The target is the dinitrogenase iron-molybdenum cofactor biosynthesis domain-containing protein from Thermoanaerobacteraceae.

Target sequence: MRIAATITEKGYIEKLPDGPHIVIFDTEKNQTEKYDNPGYHLEENRRSTVVDFLFEKNVDVVITVPEAFCSISYGKARQKGLKFIRLKESMPYEEVIKDLSSHLERLTDNIPEDELFKRI

Starting binder, a 72-residue minibinder: SLLEFILDYGEANPDDEAFRQFLRQARSELRRLVEARRRGGSAPVSPVIAPAVRTLEDAERLLRAVEYTLDH

All the structures here are models, and each effect on binding comes from a computed interface score, not from an experiment.

### Step 1: edits at 8, 68 and 71

Three edits go in together: aspartate 8 to methionine, tyrosine 68 to leucine and aspartate 71 to glutamate. In the baseline, binder Asp8 (helix 1) forms a salt bridge with target Arg119. Tyr68 (helix 3) lies against target Cys70, Phe117, Lys118 and Arg119. Asp71, in the C-terminal loop, pairs with target Arg46 and hydrogen-bonds to the backbone of Asn45 and Arg46.

The trio is predicted to destabilize the complex strongly, so the baseline stays. The model no longer places the binder with confidence, which leaves no new contacts to read. Losing the charge at 8 and the aromatic ring at 68 may both contribute, but the edits cannot be separated.

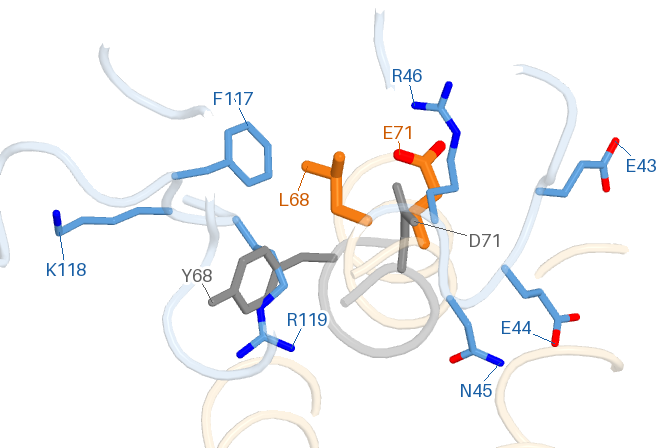
Tyrosine 68 to leucine and aspartate 71 to glutamate, with the old side chains in gray, the new ones in orange and target residues Glu43, Glu44, Asn45, Arg46, Phe117, Lys118 and Arg119 in blue. Each close-up shows one of several predicted models, with close polar atoms joined by dashes; the text counts only contacts that most of the models share.

### Step 2: edits at 8, 24 and 70

Here aspartate 8 becomes alanine, arginine 24 becomes leucine and leucine 70 becomes methionine. Asp8 holds its salt bridge with target Arg119, and Arg24 (helix 2) holds one with target Glu44. Leu70 (helix 3) rests on Glu44 and shares a backbone-to-backbone hydrogen bond with target Asn45.

The variant scores far below the baseline, which is kept. Its pose is too uncertain to interpret. A likely factor is that two charged partners are replaced by apolar side chains, though the test does not say which edit matters most.

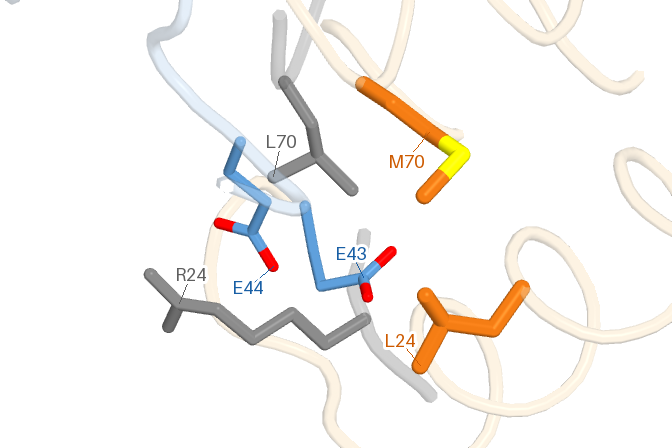
Arginine 24 to leucine and leucine 70 to methionine, near target Glu43 and Glu44.

### Step 3: arginine 20 to serine

Arg20, on helix 2, makes a salt bridge with target Glu44 and a hydrogen bond to target Asn45. This single edit swaps it for a short, neutral side chain.

The modelled interaction gets weaker, and the baseline is unchanged. Ser20 has no lasting contact with the target, although binder Arg24 now also lies against Glu44. The probable reason is that serine is too short and carries no charge to pair with the glutamate.

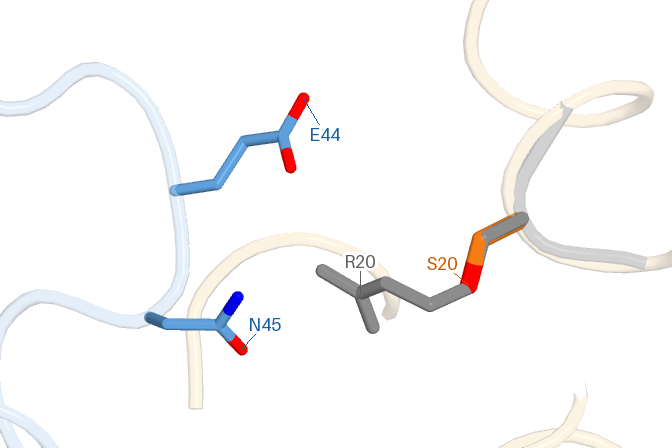
Arginine 20 to serine, with target Glu44 and Asn45.

### Step 4: arginine 24 to serine

One helical turn along, Arg24 also forms a salt bridge with target Glu44. The same replacement is now made here, alone.

It is computed to be highly unfavorable, and Arg24 remains in the baseline. The complex is not confidently modelled, so the fate of neighboring contacts is unknown. Loss of the positive charge facing Glu44 is the simplest explanation.

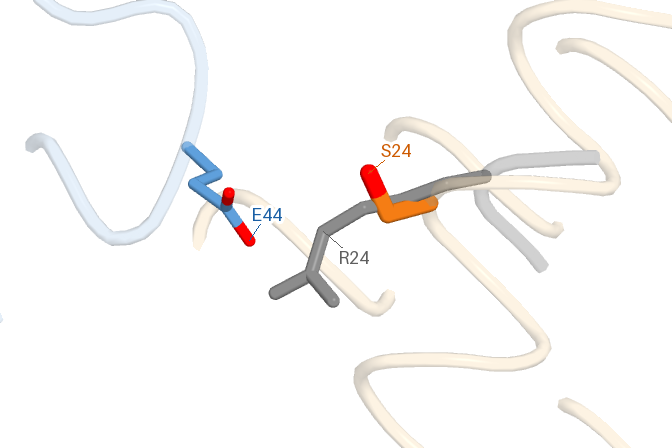
Arginine 24 to serine, with target Glu44.

### Step 5: histidine 72 to serine

His72 is the binder's last residue. Its backbone hydrogen-bonds with target Ser48, while its side chain sits against target Cys70 and Ile72. The edit keeps a backbone but removes most of the side chain.

The result scores far below the baseline, so His72 stays. No reliable pose emerges. Serine probably offers too little surface to cover Cys70 and Ile72.

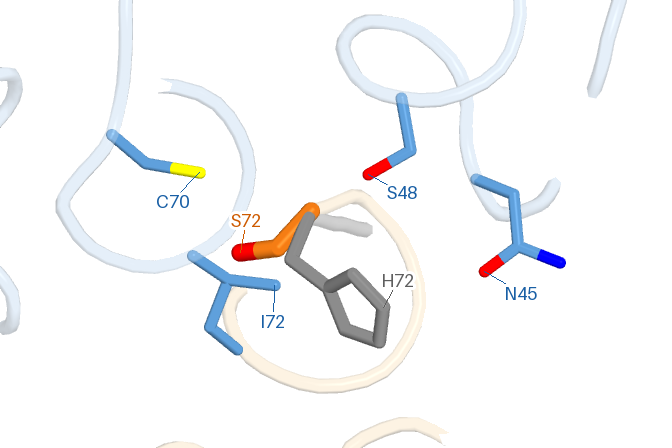
Histidine 72 to serine, with target Asn45, Ser48, Cys70 and Ile72.

### Step 6: histidine 72 to glutamine

The same position is tried with a longer polar side chain, in place of the histidine that touches Cys70 and Ile72.

This edit is predicted to destabilize the complex, though less severely than serine did, and the baseline holds. Gln72 keeps every listed contact of His72. The one recorded loss is next door, where binder Asp71 no longer hydrogen-bonds to the backbone of target Asn45. That may contribute, but the contacts explain the drop only in part.

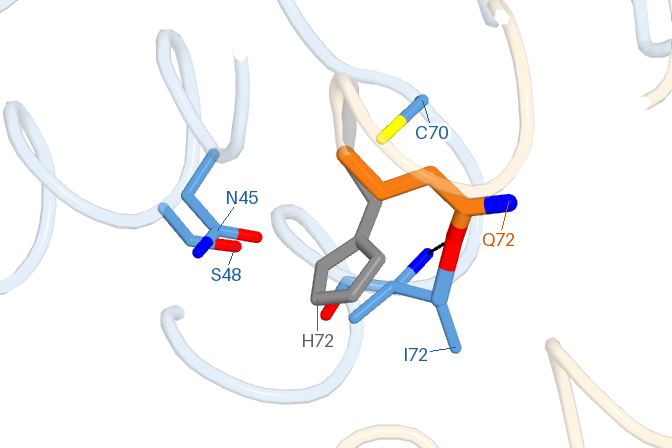
Histidine 72 to glutamine, with target Asn45, Ser48, Cys70 and Ile72.

### Step 7: tyrosine 68 to arginine

Tyr68 lies across target Cys70, Phe117, Lys118 and Arg119. The edit replaces its ring with a long, positively charged side chain, close to two target residues that are also positive.

The modelled interaction gets stronger, and Arg68 joins the baseline. It still rests on Phe117 and Arg119, and its side chain now hydrogen-bonds to the backbone of Lys118 and Arg119. Elsewhere, binder Glu11 gains a salt bridge with Arg119, Thr69 a hydrogen bond to Arg119, and Asp71 a salt bridge with target Arg47; one backbone hydrogen bond from His72 to Ser48 is lost. Arginine's length and polarity plausibly let it combine packing with hydrogen bonding.

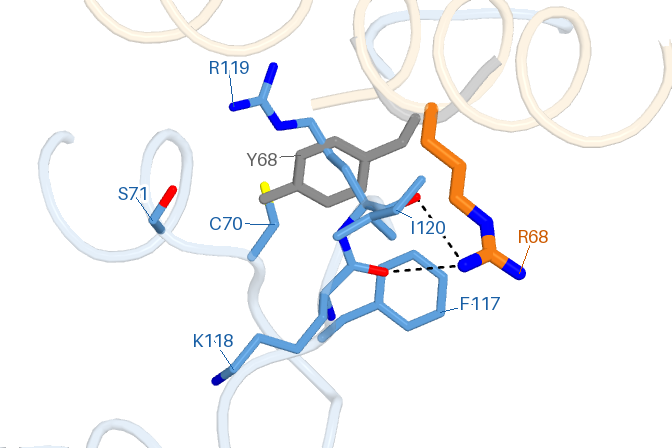
Tyrosine 68 to arginine, with target Cys70, Ser71, Phe117, Lys118, Arg119 and Ile120.

### Step 8: edits at 24, 31 and 69

Arginine 24 to asparagine, arginine 31 to histidine and threonine 69 to isoleucine are made on the new baseline. Arg24 pairs with target Glu44, Arg31 (helix 2) pairs with target Glu43, and Thr69 hydrogen-bonds to target Arg119.

Together they are computed to be very unfavorable, and none is kept. The binder's placement becomes unreliable. Asparagine is neutral, so the lost charge at 24 is again a reasonable suspect, but the other two edits may add to the damage.

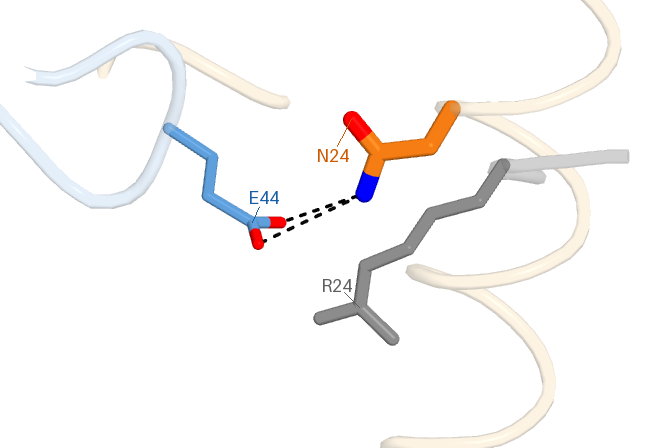
Arginine 24 to asparagine, with target Glu44.

### Step 9: edits at 11, 20 and 70

This set is glutamate 11 to alanine, arginine 20 to lysine and leucine 70 to valine. Glu11 (helix 1) hydrogen-bonds to target Ser71, touches Ile72 and pairs with Arg119. Arg20 binds Glu44 and Asn45; Leu70 leans on Glu44 and bonds backbone to backbone with Asn45.

The set scores far below the baseline, which does not change. No trustworthy interface is modelled. Alanine is too small to replace Glu11's contacts, which may matter, whereas lysine at least preserves the charge at 20. The shares of blame remain unknown.

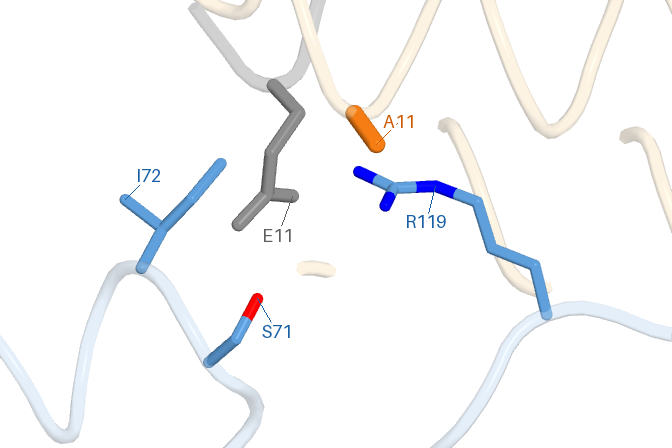
Glutamate 11 to alanine, with target Ser71, Ile72 and Arg119.

### Step 10: edits at 68, 70 and 72

Arginine 68 becomes aspartate, leucine 70 becomes lysine and histidine 72 becomes leucine. Arg68 and Leu70 have the contacts already described. In the current baseline, His72 bonds backbone to backbone with target Arg46, Arg47 and Ser48 and touches Ile72.

The combination is predicted to destabilize the complex greatly, and the baseline stands. The pose is not dependable. Aspartate is much shorter than arginine and probably cannot span the same contacts, but this grouped test cannot isolate that effect.

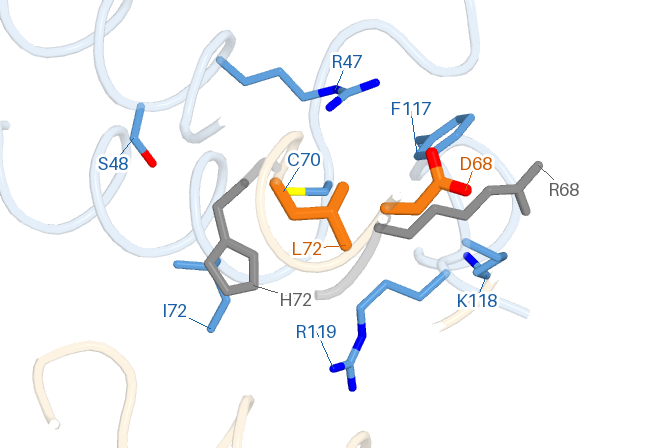
Arginine 68 to aspartate and histidine 72 to leucine, laid onto the earlier design's pose, with target Arg47, Ser48, Cys70, Ile72, Phe117, Lys118 and Arg119.

### Step 11: arginine 27 to tyrosine

Arg27, on helix 2, is another salt-bridge partner of target Glu44. The edit exchanges its charge for a bulky aromatic ring.

Tyr27 scores far below the baseline, and Arg27 is retained. The model gives no confident arrangement. Tyrosine is normally neutral, so it cannot replace the salt bridge, which is the likeliest problem.

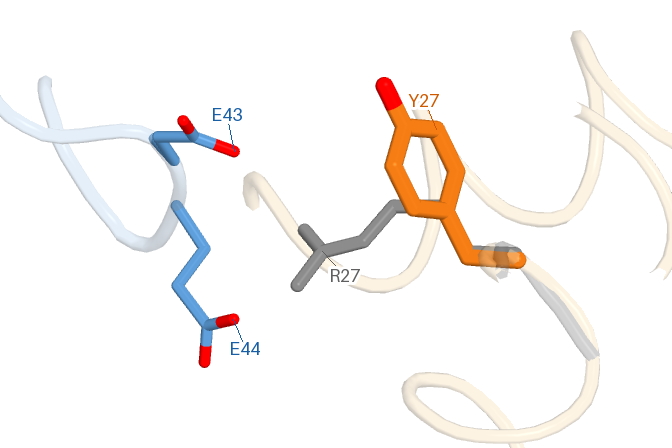
Arginine 27 to tyrosine, laid onto the earlier design's pose, with target Glu43 and Glu44.

### Step 12: arginine 24 to leucine

Leucine at 24 appeared earlier in a group; now it is tested alone, against the salt bridge between Arg24 and target Glu44.

By itself, the edit is computed to be strongly unfavorable, so the baseline keeps Arg24. Again the complex lacks a reliable pose. Leucine has more bulk than serine but no charge either, which suggests that charge is what this position needs.

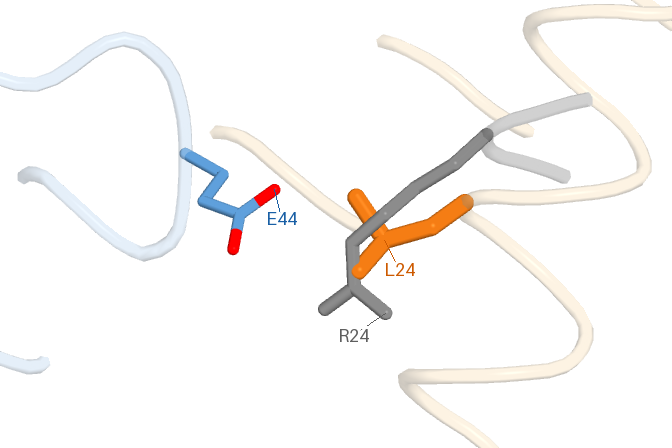
Arginine 24 to leucine, with target Glu44.

### Step 13: edits at 11, 65 and 72

The edits are glutamate 11 to glutamine, alanine 65 to glycine and histidine 72 to glutamine. Glu11 contacts Ser71, Ile72 and Arg119 of the target, Ala65 (helix 3) makes only slight contact with Ile120, and His72 bonds along Arg46 to Ser48 while touching Ile72.

The modelled interaction becomes much weaker, and nothing is carried forward. With no settled pose, the contacts do not explain why. Glutamine 72 alone had a milder effect on the earlier baseline, so it may not account for everything.

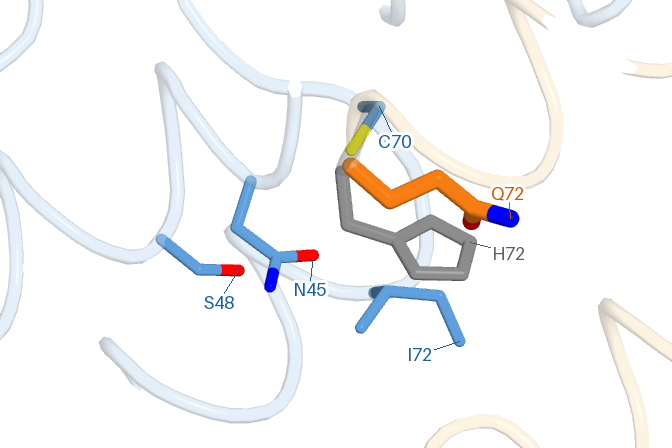
Histidine 72 to glutamine, with target Asn45, Ser48, Cys70 and Ile72.

### Step 14: edits at 11, 67 and 72

Glutamate 11 to tryptophan, glutamate 67 to isoleucine and histidine 72 to phenylalanine come together. Glu11 and His72 have the contacts just described; Glu67 (helix 3) has no stable contact with the target.

The trio is predicted to stabilize the complex, and all three edits enter the baseline. Trp11 covers target Cys70 and Arg119, while Phe72 keeps its backbone bonds and reaches both Cys70 and Ile72. Ile67 still touches nothing steadily. Asp8 regains its salt bridge with Arg119, and Arg68 shifts one hydrogen bond from the backbone of Arg119 to that of Ile120. Bonds from Thr69 to Arg119 and Asp71 to Arg47 disappear. The larger aromatic surface probably helps, but no edit can claim the gain alone.

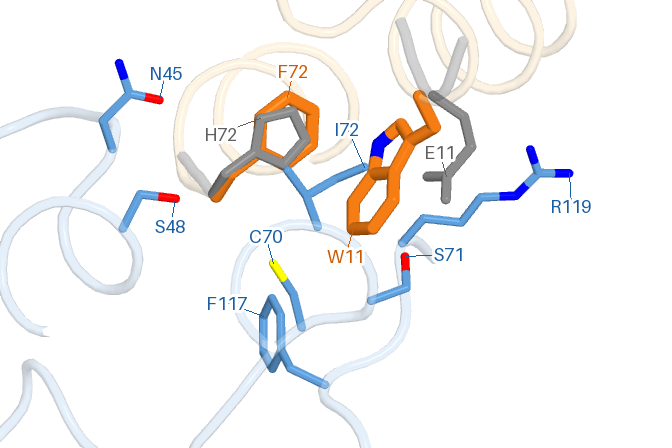
Glutamate 11 to tryptophan and histidine 72 to phenylalanine, with target Asn45, Ser48, Cys70, Ser71, Ile72, Phe117 and Arg119.

### Step 15: edits at 8, 14 and 72

Aspartate 8 to proline, proline 14 to methionine and phenylalanine 72 to valine are combined. Asp8 pairs with target Arg119, Pro14 (in a loop) touches target Ile72, and Phe72 covers Cys70 and Ile72.

This variant scores far below the baseline, which is unchanged. Its pose cannot be trusted. Valine's smaller, non-aromatic side chain may cover less of the target, though the edits at 8 and 14 could matter as much.

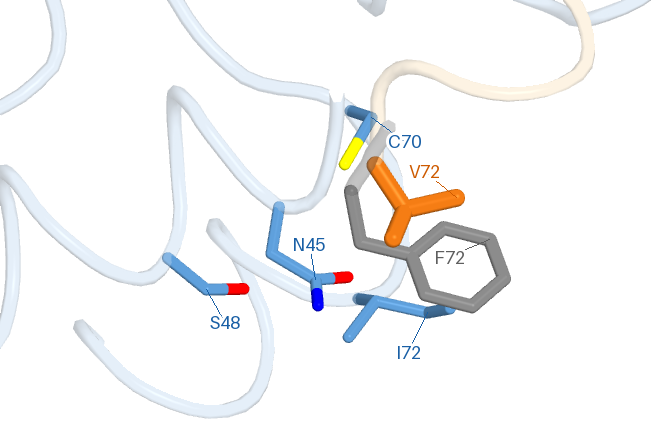
Phenylalanine 72 to valine, with target Asn45, Ser48, Cys70 and Ile72.

### Step 16: edits at 24, 70 and 72

Arginine 24 to methionine, leucine 70 to isoleucine and phenylalanine 72 to lysine are introduced. They replace the partner of target Glu44, a residue bonded through its backbone to Asn45, and the ring over Cys70 and Ile72.

The set is computed to be highly unfavorable and is dropped. No clear interface survives in the model. Methionine removes the charge at 24, as serine and leucine did, so that is a likely contributor among the three.

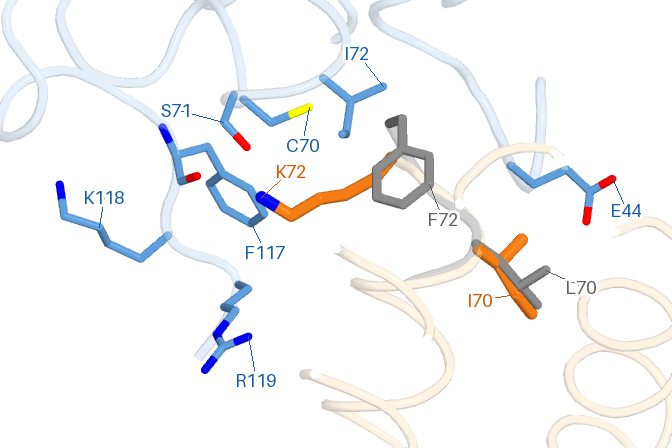
Leucine 70 to isoleucine and phenylalanine 72 to lysine, laid onto the earlier design's pose, with target Glu44, Cys70, Ser71, Ile72, Phe117, Lys118 and Arg119.

### What this target wants from a binder

The overall best design is the baseline from step 14, carrying Trp11, Ile67, Arg68 and Phe72. It is predicted to bind far better than the start.

Final binder sequence: SLLEFILDYGWANPDDEAFRQFLRQARSELRRLVEARRRGGSAPVSPVIAPAVRTLEDAERLLRAVIRTLDF

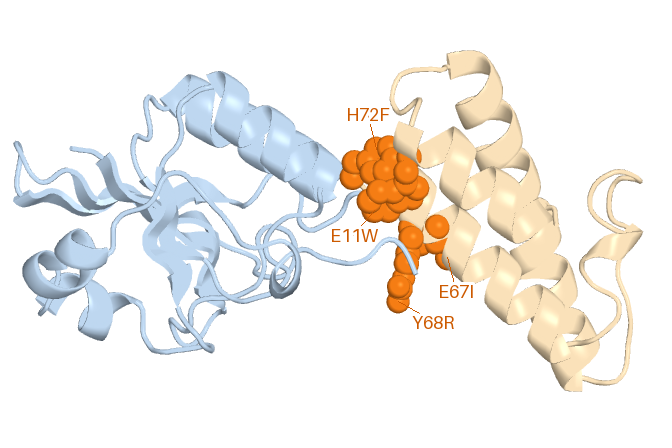
The whole final complex, with the target in pale blue, the binder in pale orange and the side chains that differ from the start as orange spheres.

The predictions favor positive charge on helix 2, facing target Glu43 and Glu44. Position 24 is the clearest case: serine and leucine each fail badly alone. Arg27 does not tolerate tyrosine, and Arg20 tolerates serine somewhat better. Arg31 makes a similar contact but was changed only within a group.

At 68, a long side chain that both packs and hydrogen-bonds is favored; arginine beats tyrosine in a single edit. At 72, the backbone bonds need a side chain that covers Cys70 and Ile72. Serine is much worse than histidine and glutamine moderately worse, while phenylalanine looks promising beside Trp11, with the credit shared.

Asp8, Pro14, Leu70 and Asp71 are best kept for now, since their replacements failed only in groups. What to avoid most clearly is neutralizing Arg24 or Arg27, or shrinking residue 72 to serine.